# Editing an antibody against a DUF4406 domain-containing protein

The target is a DUF4406 domain-containing protein. Its site combines helices and loops, with a hydrophobic patch and charged side chains of both signs.

Target sequence: MKKAMLSQPMAGKTDEEIVATREKAIKVLEEKGYEVVNTLFTDEWYSTDAMKERGVVQIPLCFLAKSLENMSLCHAAYFCKGWENARGCKIEHDAAVAYGLDIIYEEA

The binder is an antibody Fv with a heavy chain (HC) and a light chain (LC).

Starting design: VH: QVQLVQSGAEVKKPGSSVKVSCKASGYTFTDYYISWVRQAPGQGLEWIGGINPYDGRTNYNAKFQGRVTITVDKSTTTAYMELSSLRSEDTAVYFCARVEGDYYFIEYIVWGQGTTVTVSS VL: DIQMTQSPSSLSASVGDRVTITCKASQSIKERLAWYQQKPGKAPKFLIYAWIPDKSGVPDRFSGSGSGTDFTLTISSLQPEDFATYFCQQLRKRPFTFGQGTKLEIK

Numbering runs sequentially along each chain, and binder residues carry the label HC or LC. All structures and binding changes here are a computational model's predictions, not experimental observations.

At the start, HC Tyr103 lies against the target's Met10, Phe41, Pro60, Phe63 and Leu64, while HC Asp102 pairs with target Arg87. Basic LC residues meet target Asp15 and Glu17.

## HC p.Thr30Asp + HC p.Asn52Asp + LC p.Lys30Asn

Problem: What happens when CDR-H1 and CDR-H2 each gain an acid and CDR-L1 gives up a lysine?

Solution: Predicted affinity falls, so the start is retained. There, the backbone of HC Thr30 hydrogen-bonds to target Asn85, HC Asn52 grazes the same residue, and LC Lys30 forms a salt bridge with target Asp15. The variant cannot be placed reliably. Losing the bridge may matter, but the edits' effects cannot be separated.

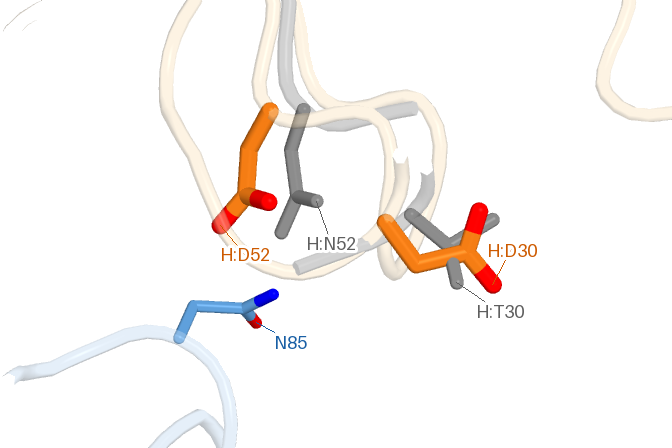
HC p.Thr30Asp + HC p.Asn52Asp laid onto the earlier pose near target Asn85, with old side chains gray, new ones orange and the target blue. Throughout, dashed lines are the polar contacts of just the one model drawn; the discussion ignores those that don't recur across predictions.

## HC p.Asn52Ile

Problem: How does the design fare with isoleucine replacing a polar amide in CDR-H2?

Solution: It underperforms the start in silico and is set aside. HC Asn52 only brushes target Asn85, and the model gives no dependable structure with isoleucine, so contacts do not explain the decline.

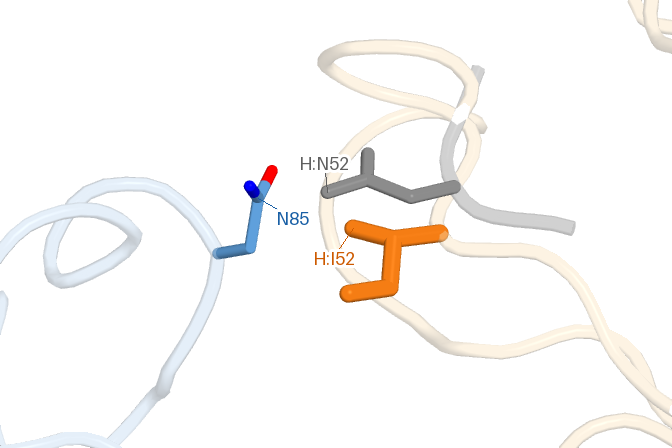
HC p.Asn52Ile beside target Asn85.

## HC p.Asp31Lys

Problem: What does reversing this CDR-H1 charge do?

Solution: The design comes out far behind the start in the prediction. HC Asp31 sits at the fringe of target Glu84, Asn85 and Lys90. A lysine could be repelled by target Lys90, though the variant's pose is too uncertain to confirm that.

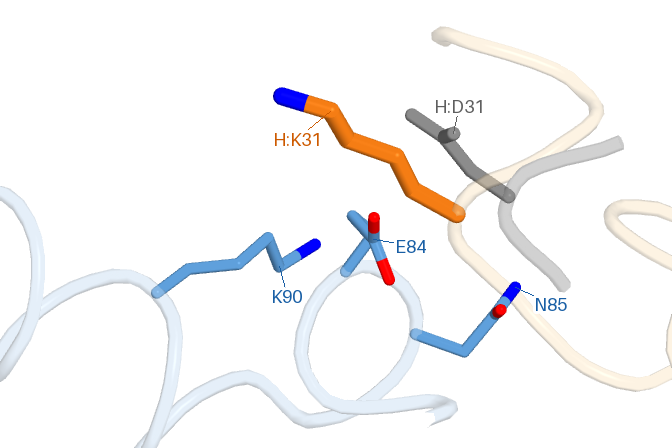
HC p.Asp31Lys with target Glu84, Asn85 and Lys90.

## HC p.Asp31Glu + HC p.Asn52Ile + LC p.Trp51Gly

Problem: What follows from combining a longer CDR-H1 acid, the CDR-H2 isoleucine and a glycine in place of the CDR-L2 tryptophan?

Solution: Predicted affinity rises sharply, and all three edits carry forward in the best design so far. HC Glu31 rests against target Asn85 and forms a salt bridge with target Lys90, plausibly thanks to its longer reach. HC Ile52 now skims target Lys13. LC Trp51 lies against target Thr48, Lys52 and Ile59, whereas the glycine replacing it hydrogen-bonds to target Lys52 through its backbone.

The whole binder shifts. HC Tyr33 and HC Tyr54 meet target Gly12 and Gly82, respectively, and HC Thr30 gains a hydrogen bond to target Asn85. HC Asp102 leaves target Pro60, and HC Tyr103 loses target Phe41 and its backbone bond to target Ala11. No single edit can take the credit, and the isoleucine, unfavorable alone, may merely be tolerated here.

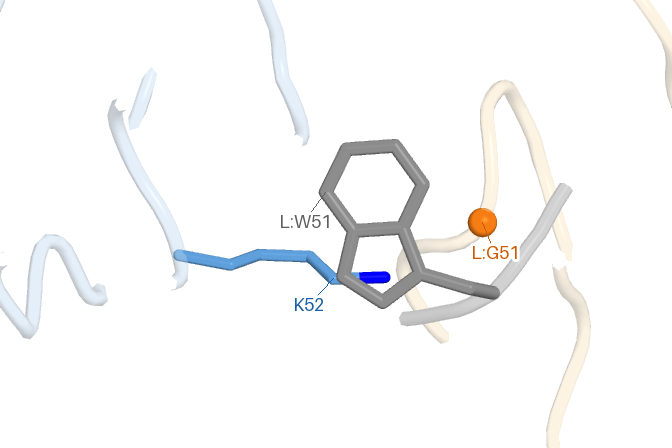
LC p.Trp51Gly near target Lys52, with the old binder laid onto the new pose.

## LC p.Ile52Tyr

Problem: How does an aromatic ring fare at the next CDR-L2 position?

Solution: Predicted affinity falls steeply from the best design so far, and isoleucine stays. LC Ile52 nestles against target Lys52 and Ile59. Tyrosine may be too bulky for that space, an inference with no trustworthy pose to check it.

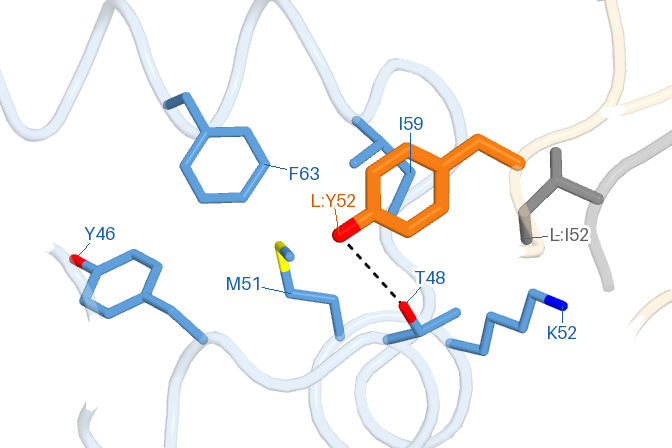
LC p.Ile52Tyr amid target Tyr46, Thr48, Lys52 and Ile59.

## HC p.Tyr33Trp

Problem: What is the effect of enlarging this CDR-H1 ring?

Solution: The design heavily underperforms in silico and is dropped. Either ring lies on target Gly12, but other contacts rearrange. HC Tyr103 regains its backbone bond to target Ala11 and HC Phe105 reaches target Phe63, while HC Thr30, Tyr54 and Tyr103 lose their respective interactions with target Asn85, Gly82 and Met10. The larger indole may nudge the binder into a poorer seat.

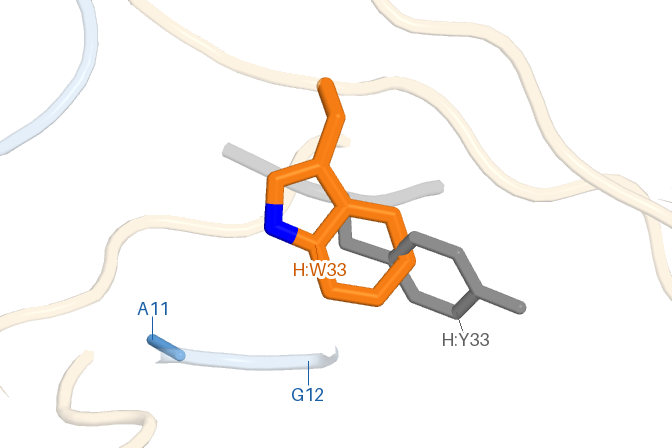
HC p.Tyr33Trp beside target Ala11 and Gly12.

## HC p.Tyr103His

Problem: What changes with a smaller, more polar ring in CDR-H3?

Solution: Predicted affinity falls a long way, so tyrosine remains. HC Tyr103 contacts target Met10, Pro60, Phe63, Leu64 and Gly88 and hydrogen-bonds to target Glu92. Histidine keeps target Gly88 and Glu92 but loses the hydrophobic patch. Although contacts also change elsewhere, this suggests that the hydrogen bond cannot stand in for nonpolar packing.

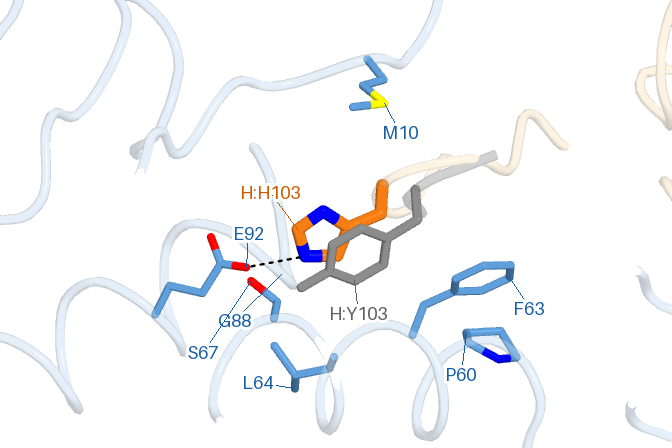
HC p.Tyr103His among target Met10, Pro60, Phe63, Leu64 and Glu92.

## LC p.Arg94Gly

Problem: How does the design respond to glycine in place of this CDR-L3 arginine?

Solution: It comes out far behind in the prediction, and arginine is kept. LC Arg94 hydrogen-bonds to the backbone of target Gly12, lies along target Thr14 and forms a salt bridge with target Glu17. The variant's placement is unresolved, but glycine has no side chain for these roles, which probably explains the loss.

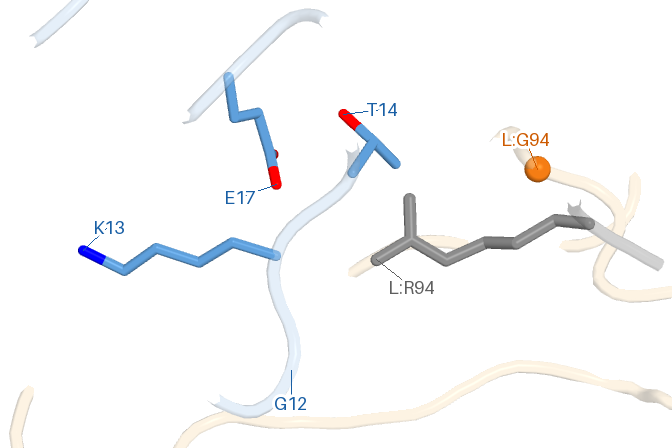
LC p.Arg94Gly with target Gly12, Lys13, Thr14 and Glu17.

## LC p.Arg32Phe

Problem: What comes of trading a CDR-L1 charge for a hydrophobic ring?

Solution: In silico, the design underperforms by a wide margin and is discarded. LC Arg32 forms a salt bridge with target Asp15. No reliable pose emerges for phenylalanine, which presumably makes a poor partner for a carboxylate.

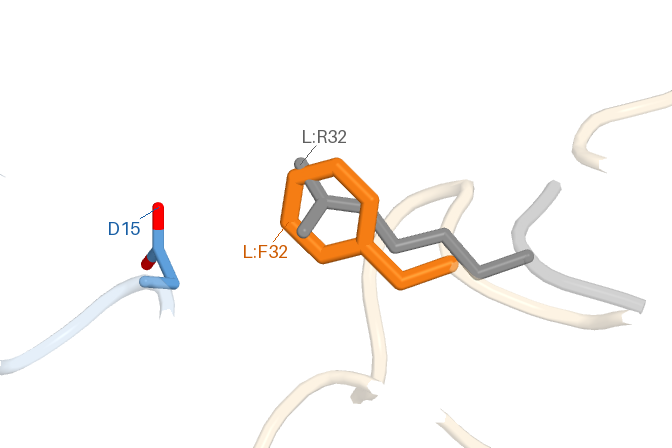
LC p.Arg32Phe beside target Asp15.

## HC p.Tyr104Val

Problem: What does a short, branched side chain do at this CDR-H3 position?

Solution: Predicted affinity falls, and the edit is not kept. HC Tyr104 touches target Met10, Ile18, Phe41 and Phe63, whereas valine makes no lasting contact. Neighboring HC Tyr103 also loses target Met10 and Pro60, so valine's branching may disturb the loop.

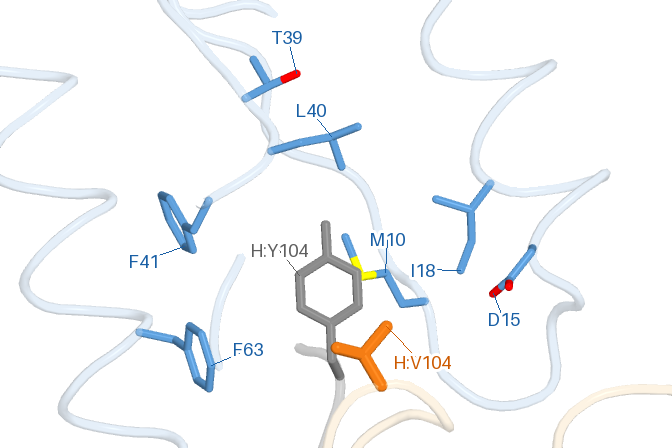
HC p.Tyr104Val near target Met10, Ile18, Phe41 and Phe63.

## HC p.Tyr104Gly

Problem: What happens with glycine at the same position?

Solution: The design outperforms in silico and becomes the best design so far. HC Gly104 gives up the ring's packing and only grazes target Met10, so direct contacts do not explain the gain. HC Tyr103 again loses target Met10 but this time holds target Pro60. Glycine's flexibility may let the loop settle in a way that neither tyrosine nor valine allows.

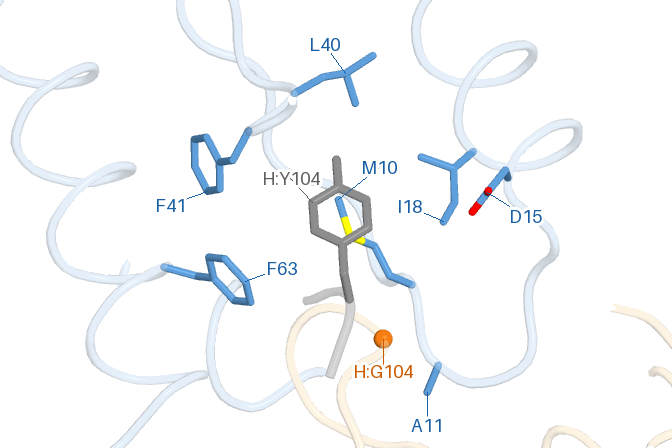
HC p.Tyr104Gly near target Met10, Ile18, Phe41 and Phe63.

## HC p.Phe105Tyr

Problem: What is the effect of adding a hydroxyl to this CDR-H3 ring?

Solution: Predicted affinity is essentially unchanged, and phenylalanine stays. Both rings sit against target Ile59 and Pro60, suggesting that the shared aromatic surface does the work.

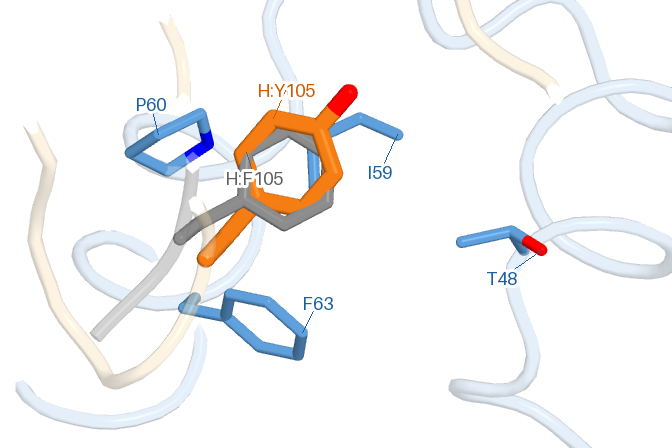
HC p.Phe105Tyr with target Thr48, Ile59, Pro60 and Phe63.

## HC p.Tyr103Asp

Problem: How does an acid fare in place of this CDR-H3 tyrosine?

Solution: The prediction puts it far behind the best design so far. Tyrosine contacts target Pro60, Phe63, Leu64 and Gly88 and hydrogen-bonds to target Glu92. Aspartate retains only the packing against target Phe63 and brings a negative charge close to target Glu92. Nearby, HC Asp102 loses packing against target Arg87, which LC Lys55 now approaches. Lost packing and like-charge repulsion probably both contribute.

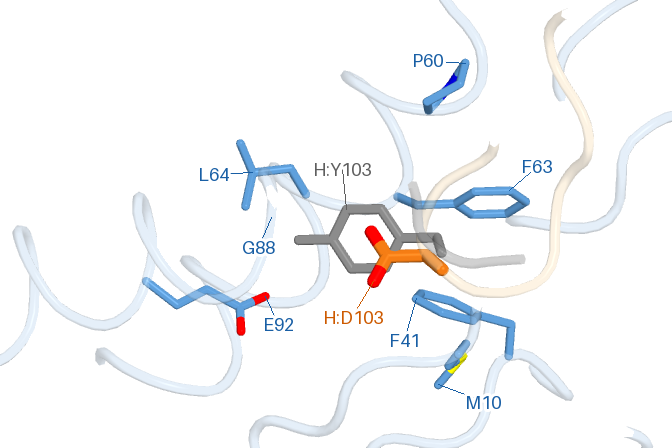
HC p.Tyr103Asp among target Pro60, Phe63, Leu64, Gly88 and Glu92.

## HC p.Arg57Asp

Problem: What does switching this CDR-H2 charge from positive to negative do?

Solution: Predicted affinity rises, and the edit joins the best design so far. HC Arg57 places a positive charge near target Lys13, while aspartate forms a salt bridge with it. Turning repulsion into attraction is the likely reason for the gain.

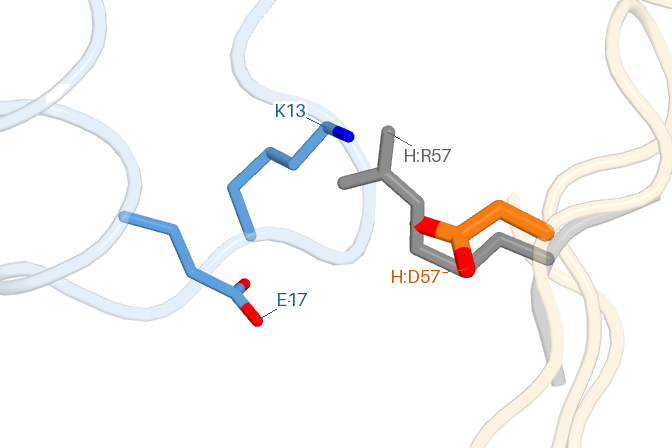
HC p.Arg57Asp with target Lys13 and Glu17.

## LC p.Ile52Val

Problem: What follows from shortening this CDR-L2 side chain by one carbon?

Solution: The design comes out about level in the prediction, so isoleucine remains. Valine touches target Thr48 instead of target Lys52, and LC Glu31 gains a hydrogen bond to the backbone of target Thr48. The position seems to accept either aliphatic residue more readily than tyrosine.

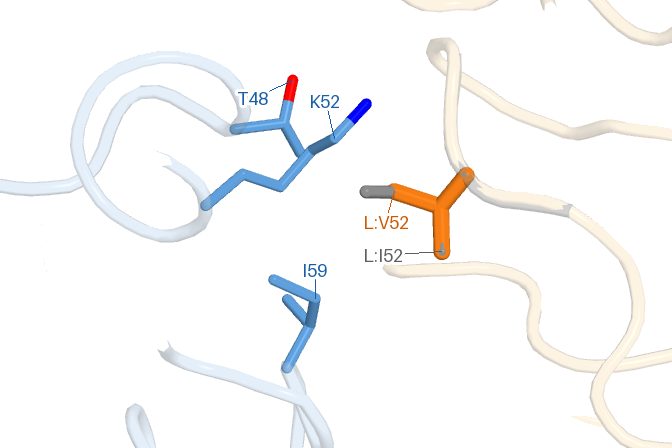
LC p.Ile52Val near target Thr48, Lys52 and Ile59.

## HC p.Thr30Asp

Problem: How does this CDR-H1 acid fare as a single edit?

Solution: Predicted affinity holds roughly steady, and threonine is retained. Its hydrogen bond to target Asn85 gives way to a glancing contact. Meanwhile HC Tyr54 meets target Pro9 and LC Glu31 bonds to the backbone of target Thr48, which may compensate.

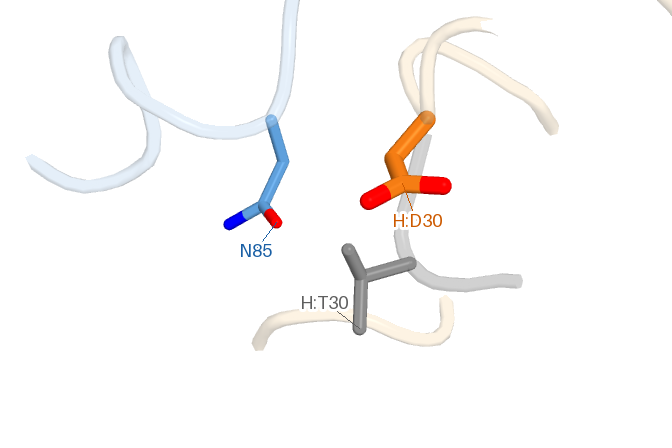
HC p.Thr30Asp beside target Asn85, with the old binder laid onto the new pose.

## What the predictions favor

The best design overall carries HC p.Asp31Glu + HC p.Asn52Ile + HC p.Arg57Asp + HC p.Tyr104Gly + LC p.Trp51Gly. It far outperforms the start in silico, and its interface is modelled with confidence.

Final design: VH: QVQLVQSGAEVKKPGSSVKVSCKASGYTFTEYYISWVRQAPGQGLEWIGGIIPYDGDTNYNAKFQGRVTITVDKSTTTAYMELSSLRSEDTAVYFCARVEGDYGFIEYIVWGQGTTVTVSS VL: DIQMTQSPSSLSASVGDRVTITCKASQSIKERLAWYQQKPGKAPKFLIYAGIPDKSGVPDRFSGSGSGTDFTLTISSLQPEDFATYFCQQLRKRPFTFGQGTKLEIK

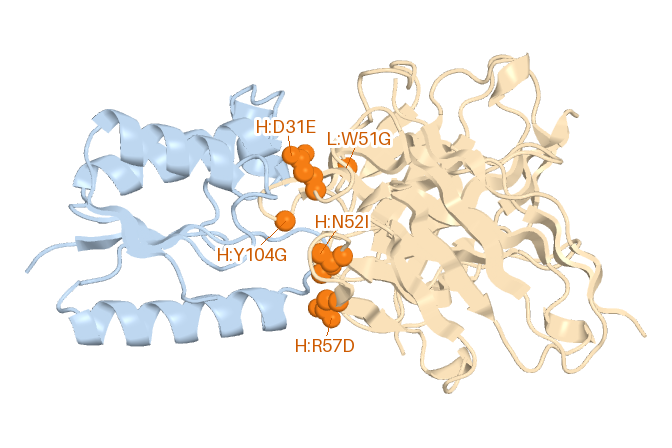
The whole final complex, with the target pale blue, the binder pale orange and side chains that differ from the start as orange spheres.

The predictions favor tyrosine at HC 103, covering target Pro60, Phe63 and Leu64 while hydrogen-bonding to target Glu92. Beside it, they prefer glycine at HC 104 and accept phenylalanine or tyrosine at HC 105.

Around this core, they favor complementary charges. The acids HC Glu31, Asp57 and Asp102 meet target Lys90, Lys13 and Arg87, respectively, with HC Glu107 also pairing with target Arg87. The basic LC Lys30, Arg32, Arg92 and Arg94 face the target's acidic stretch from Asp15 to Glu17. Isoleucine or valine suits LC 52, while HC Glu31, HC Ile52 and LC Gly51 are supported only as a group.

The predictions argue against removing LC Arg32 or LC Arg94, and against lysine at HC 31, tryptophan at HC 33, histidine or aspartate at HC 103, valine at HC 104 and tyrosine at LC 52.